# Substitutions in a minibinder against signal peptidase I

## The starting design

The starting design is a 63-residue minibinder that lays its first strand alongside a strand of signal peptidase I from Enterobacterales. All structures and outcomes described here come from computation, and none from measurement.

Target sequence: MNGCLPADFYMIDHSDKTIKTGELIAFNMPKSVRFIPENERVIKIVAGVGGDKLKVTMDGVYNGDKFFEANARRISKKYSIPSILIEKELIIPEGEVFLIGQTDHSWDSRFWGTVKLNSVIGKTYAIF

Starting binder sequence: MKRYFELVAPGLVKQKDGSWYYSEDGRSLYVYYDPKNDEYVLDVRTKKGRYLFRVPAEIFTIV

The predicted pose of the binder on its target:
């Protein structure tokens, strides 16, 4: 499990594919994502859903009045990704979600974009 | 869609009696079958407290 969250154990509800900003989901990693094997099960926080306008900064992601704190500088430096490629405003396409982790080494939508809903396994709950 | 819960718990060890157990760093998870209710019980112990979670056996899987 390539999780960038503090918990190690999770309960995944495969029957609940409702996706709400601020909740955890499990999804299958898309084939084209750098550094993560295809079909690896990954758990991230939903920072936005289709139709949402996001502002991505080096310090985190704004979705309206909500702010998802996430420092992009470690990843930026480690992989030589300039801030001009990270910092942006976007409207999330319908049928896609923007995902973010809570650690400073999280490899997530800030760097590799949104995922389609068909990659979502289900709503997820942290145990410990 | 049918309700389907999956427990993802690396390092959880299946016991001879069919239960599952993990213990490390002041945390433990014990998973066992309750035949009276046809449920699995997840007995979670952390530094902050002990919690029980019950899932009908027909919709529960351990990975």
């Amino acid at each position: 499990m390539n999780g960038c969250l503090p918990a190690d154990f999770y309960m995944i509800d495969h029957s609940d594919k409702t996706i709400k900003t601020g909740e955890l989901i499990a999804f299958n990693m898309p084939k084209s994502v750098r550094f993560i094997p295809e079909n690896e099960r990954v758990i991230k926080i939903v920072a936005g859903v289709g139709g949402d306008k996001l502002k991505v900064t080096m310090d985190g992601v704004y979705n309206g009045d909500k702010f998802f704190e996430a420092n992009a500088r470690r990843i930026s430096k480690k992989y030589s990704i300039p801030s001009i490629l990270i910092e942006k405003e976007l409207i999330i396409p319908e049928g896609e979600v923007f995902l973010i982790g809570q650690t400073d080494h999280s490899w997530d939508s800030r760097f590799w974009g949104t995922v389609k809903l068909n990659s979502v396994i289900g709503k997820t709950y942290a145990i410990f | 869609m049918k309700r389907y819960f999956e427990l993802v718990a690396p390092g959880l060890v299946k016991q001879k009696d069919g239960s599952w157990y993990y213990s490390e760093d002041g945390r433990s998870l014990y998973v066992y079958y309750d035949p009276k209710n046809d449920e699995y019980v997840l007995d979670v112990r952390t530094k902050k407290g002990r919690y029980l979670f019950r899932v009908p056996a027909e919709i529960f899987t351990i990975v």

Backbone hydrogen bonds join binder Tyr4, Glu6 and Val8 to target His14, Ile12 and Tyr10, respectively. Binder Ala9, Pro10, Tyr22 and Leu29 gather around target Phe9, and the last two also reach target Phe128, as does binder Val44. Binder Phe5, Leu7, Leu42 and Phe60 lie against target Met11. Salt bridges link binder Arg3, Glu6 and Arg27 to target Asp13, Arg41 and Asp8, respectively.

Each mutant is built on the running best, initially this design, and its substitutions are carried forward only if it ranks higher.

## A9D

The predicted interface of A9D is likely worse than that of the running best. Binder Ala9 sits in a loop against target Phe9, and with aspartate there the binder cannot be placed reliably. A carboxylate is probably costly to strip of water beside an aromatic ring.

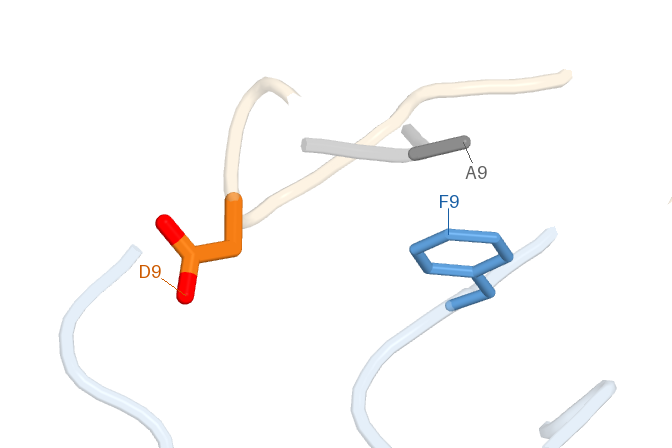
A9D is laid onto the earlier design's pose beside target Phe9, with the old side chain gray, the new one orange and the target blue. In every panel, a dashed line is a polar contact in that particular model; the discussion ignores those that don't recur across predictions.

## P10E

The P10E mutant is predicted to bind less tightly than the running best. Binder Pro10 also rests on target Phe9, and the mutant has no dependable binding arrangement. Glutamate may sacrifice both a nonpolar contact and the stiffness that proline lends a loop.

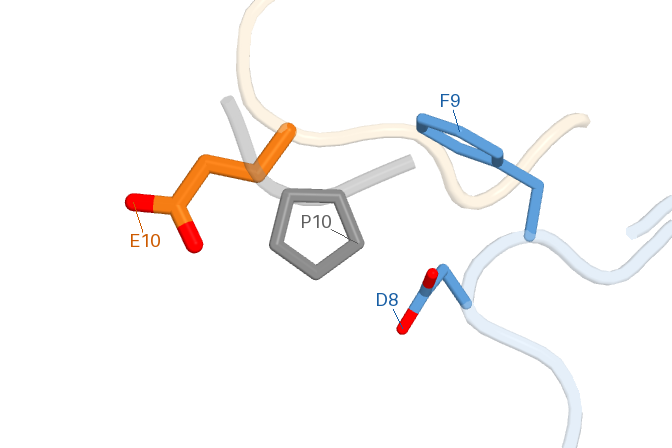
P10E is shown with target Asp8 and Phe9.

## F5L/V8L/A9L

Introduced together, F5L/V8L/A9L compromise the predicted affinity. Beforehand, binder Phe5 contacts target Met11 and Asp13, Val8 contacts target Met1 and Ile12, and Ala9 contacts target Phe9. The mutant yields no trustworthy complex. Larger side chains at positions 8 and 9 could crowd the interface, but no single substitution can be blamed.

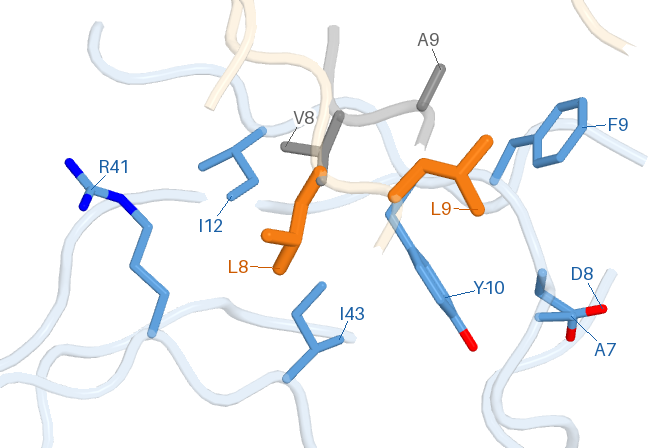
V8L and A9L are shown among target residues including Phe9, Tyr10 and Ile12.

## R3A/F5S/E6D

The computed affinity of R3A/F5S/E6D is essentially unaltered. The salt bridges to target Asp13 and Arg41 disappear, and binder Ser5 only grazes target Met11. However, binder Asp6 preserves the backbone pairing with target Ile12 and the contacts with His14, to which binder Ala3 adds a backbone hydrogen bond.

Elsewhere, binder Tyr4 shifts its packing from target His14 to Ser15, and binder Val63 settles against target Arg41. Retained pairing and new contacts may offset the losses.

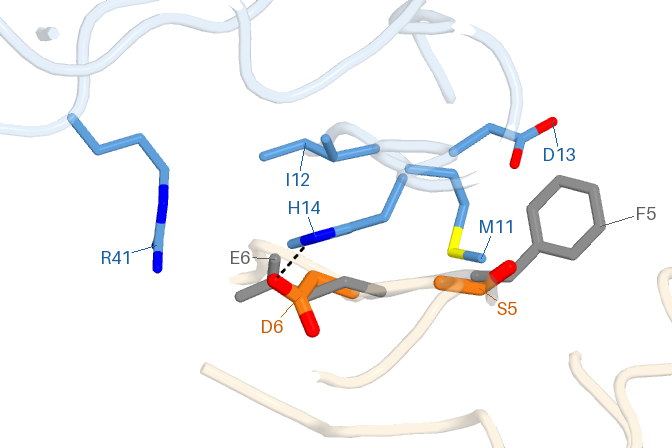
E6D and F5S are shown with target Met11, Ile12, Asp13, His14 and Arg41.

## K2N

Against the target, K2N is expected to perform on par with the running best. Binder Lys2, in the opening loop, brushes target Ser15, whereas asparagine makes no lasting contact. The salt bridge from binder Arg3 to target Asp13 is lost again, suggesting that it contributes little.

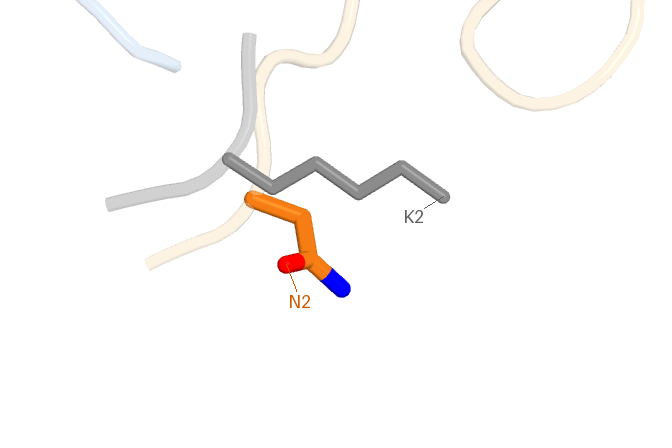
K2N is shown with no target residue near enough to draw.

## V8R

Per the model, V8R probably impairs recognition of the target. Binder Val8 supplies both strand pairing with target Tyr10 and nonpolar contact with Met1 and Ile12. With arginine, the binder's placement becomes uncertain, plausibly because a long, charged side chain suits these neighbors poorly.

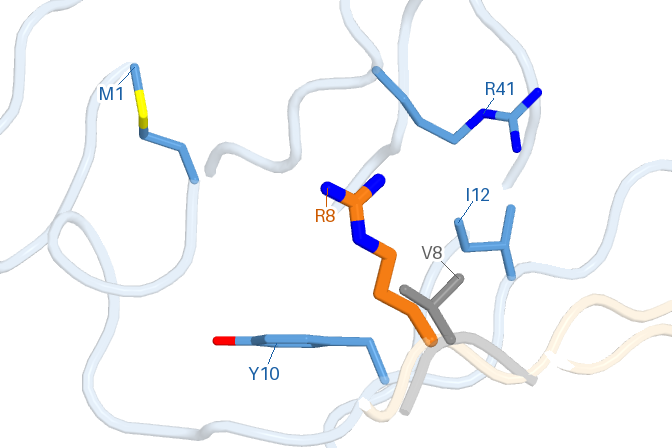
V8R is shown with target Met1, Tyr10, Ile12 and Arg41.

## V8I

The predicted interface of V8I is likely equal to that of the running best. Binder Ile8 keeps the backbone bond to target Tyr10 and the contact with Ile12, while its side chain trades target Met1 for Tyr10. Like valine, isoleucine is hydrophobic and branched at the beta carbon, a shape that favors strands and may explain the tolerance. Val8 stays.

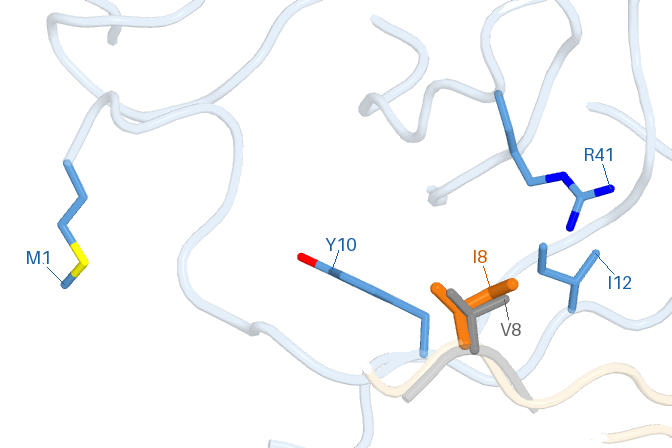
V8I is shown beside target Met1, Tyr10, Ile12 and Arg41.

## V8Q

The modelled complex with V8Q is weaker than that with the running best. Binder Val8's contacts with target Met1, Tyr10 and Ile12 give way to an unresolved arrangement. Since glutamine is neutral, charge alone cannot explain this position's preferences, and nonpolar character and shape probably matter.

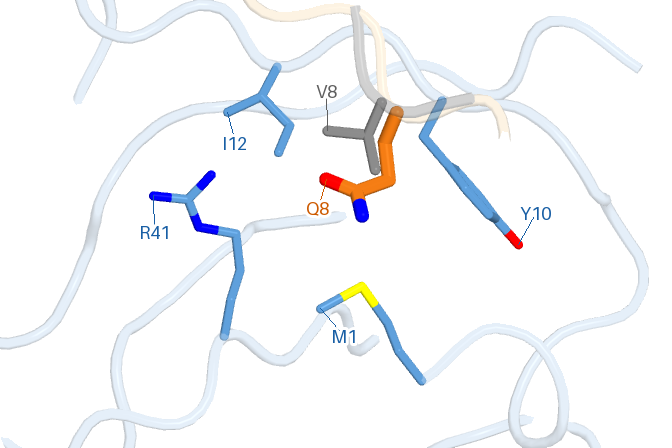
V8Q is shown near target Met1, Tyr10, Ile12 and Arg41.

## F53I

Introduced into the binder, F53I conserves the predicted affinity. Neither residue at this sixth-strand position touches the target consistently, so the exchange appears to have little to disturb.

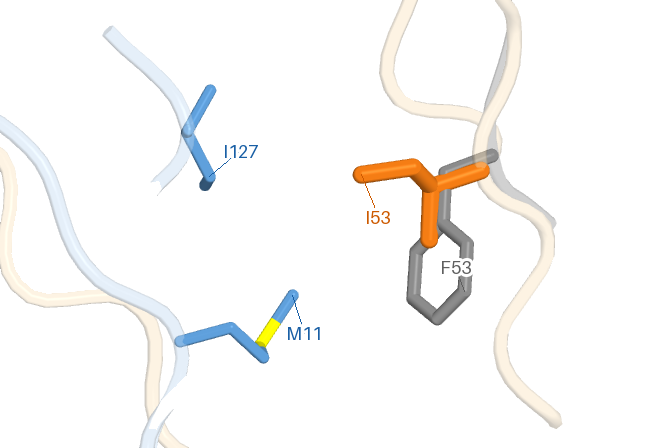
F53I is shown with target Met11 and Ile127.

## F5L

The computed affinity of F5L is improved. In the binder's first strand, leucine contacts target Met11 and Asp13 as phenylalanine does, while binder Lys2 and Tyr4 gain backbone hydrogen bonds to target Ser15. The smaller hydrophobic side chain may let the neighboring loop settle while preserving packing that serine largely loses.

F5L is carried forward. Its result suggests that the setback with F5L/V8L/A9L involves one or both of the other leucines.

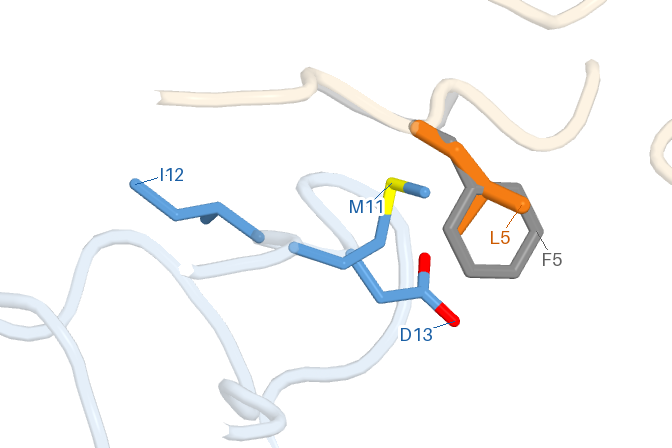
F5L is shown with target Met11, Ile12 and Asp13.

## Y4R

Against the target, Y4R is predicted to perform better than the running best. Binder Arg4 retains tyrosine's backbone bonds to target His14 and Ser15 and its packing against His14, and adds another hydrogen bond to that histidine. A flexible hydrogen-bond donor seems to suit this polar stretch. Y4R joins F5L.

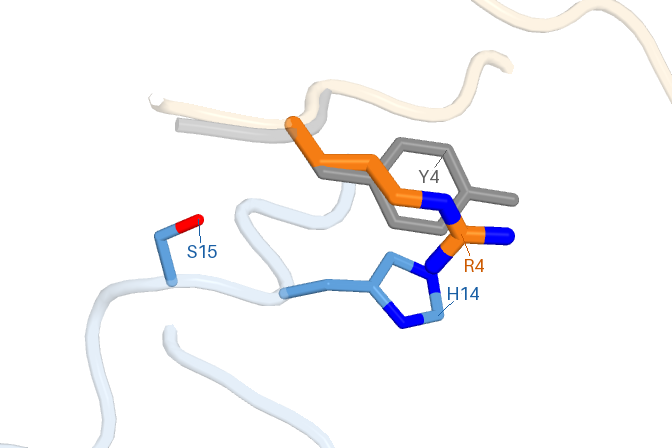
Y4R is shown with target His14 and Ser15.

## V13K

Per the model, V13K probably leaves recognition intact. Neither valine nor lysine at this position in the binder's second strand engages the target steadily. Binder Leu7 picks up contact with target Met11 without evident benefit, and Val13 stays.

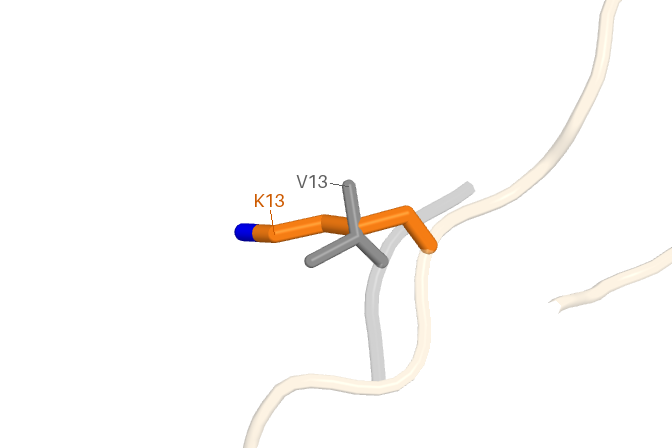
V13K is shown with no target residue close enough to include.

## V63S

The predicted interface of V63S is likely better than that of the running best. The binder's last residue only skims target Arg41, before and after. Binder Leu7 gains contact with target Met11, but it does so in the neutral V13K mutant too, so the contacts leave this improvement unexplained. V63S is kept.

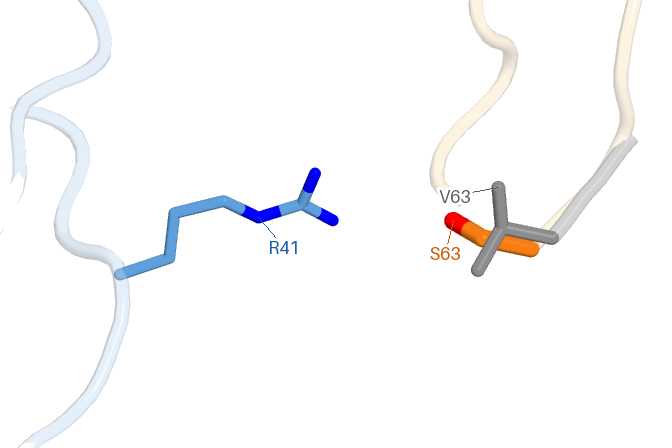
V63S is shown with target Arg41.

## Y22A

The Y22A mutant is predicted to bind far less tightly than the running best. From the third strand, binder Tyr22 spans target Phe9 and Phe128, whereas alanine reaches only Phe9. Binder Leu29 also loses target Phe128, although binder Thr46 gains it, and binder Glu24 approaches the similarly charged target Asp8. Removing the ring probably hollows out an aromatic cluster, with repulsion perhaps adding to the cost.

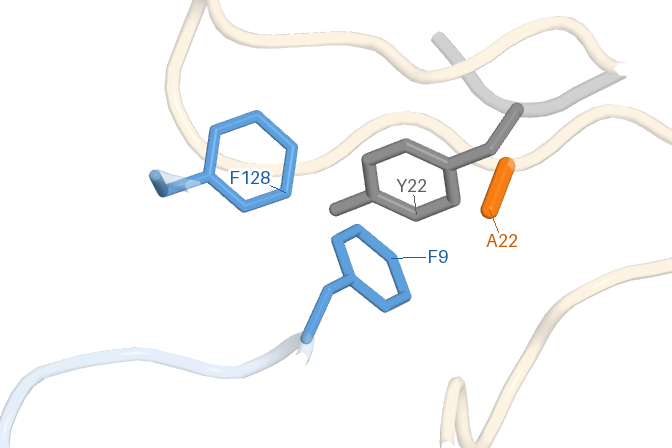
Y22A is shown with target Phe9 and Phe128.

## Y51R/F53I/E58D

Together, Y51R/F53I/E58D improve the predicted affinity. None of the three original residues holds a steady target contact. Now binder Arg51, in the sixth strand, hydrogen-bonds to the backbone of target Ile127, and binder Ile53 lightly touches the same residue. Binder Asp58, in a loop, remains unengaged. Binder Thr46 gains contact with target Phe128, while binder Leu7 loses target Met11.

The new hydrogen bond is a plausible contributor, especially as F53I alone is neutral in an earlier background, but no mutant isolates it. All three substitutions are carried forward.

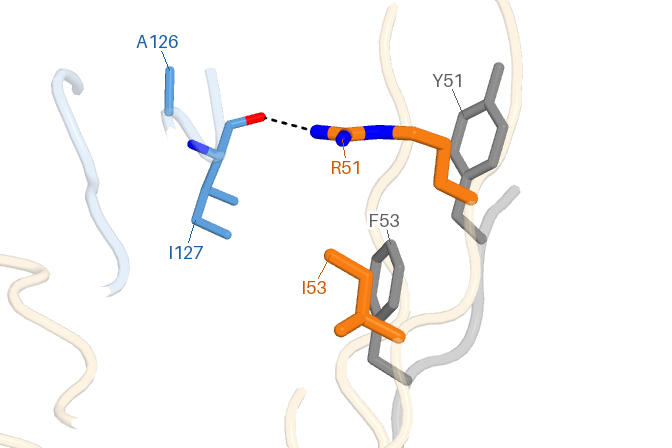
Y51R and F53I are shown with target Ala126 and Ile127.

## Y22F

The computed affinity of Y22F is about the same as that of the running best. Binder Phe22 still spans target Phe9 and Phe128. Set beside Y22A, this suggests that the ring matters and the hydroxyl is dispensable. Tyr22 stays.

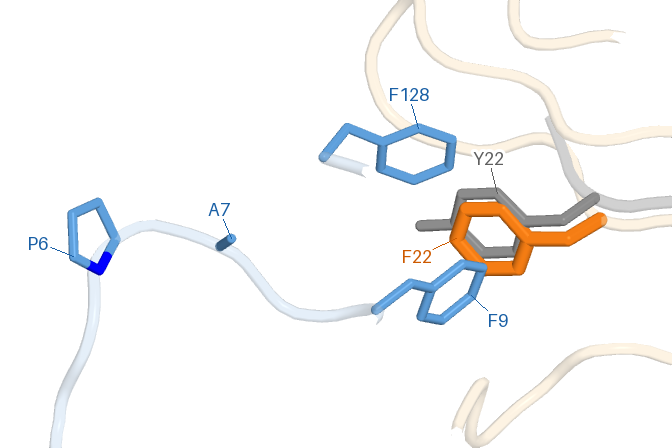
Y22F is shown with target Pro6, Ala7, Phe9 and Phe128.

## Y4R/F5L/Y51R/F53I/E58D/V63S

The best design overall carries these six substitutions. It ranks far above the starting design, and its interface is predicted with confidence.

Final binder sequence: MKRRLELVAPGLVKQKDGSWYYSEDGRSLYVYYDPKNDEYVLDVRTKKGRRLIRVPADIFTIS

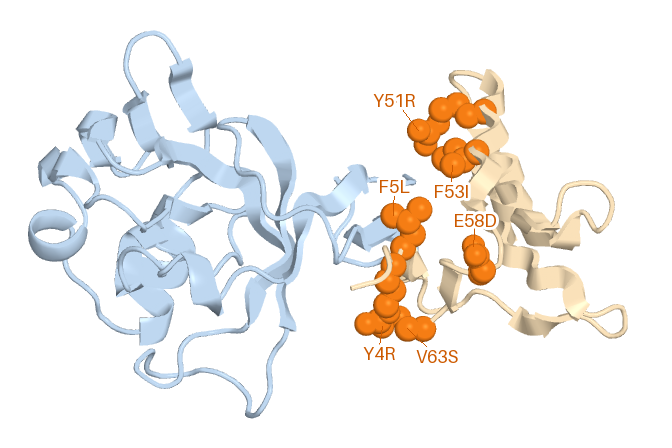
The whole final complex shows the target in pale blue and the binder in pale orange, with side chains that differ from the start as orange spheres.

## What the target wants from a binder

The predictions favor a binder whose backbone at positions 4, 6 and 8 pairs with target His14, Ile12 and Tyr10. Along this stretch they prefer arginine at 4, leucine at 5 against target Met11, and valine or isoleucine at 8. They also favor an aromatic ring at binder position 22, bridging target Phe9 and Phe128 alongside binder Leu29. Serine at 63 is preferred for unclear reasons, and arginine at 51, reaching the target backbone, is supported only as part of a combination.

The salt bridges to target Asp13 and Arg41 appear more negotiable than the nonpolar contacts. The changes to avoid, according to the predictions, are acidic residues at binder positions 9 and 10, long polar or charged side chains at 8, paired leucines at 8 and 9, and above all loss of the ring at 22.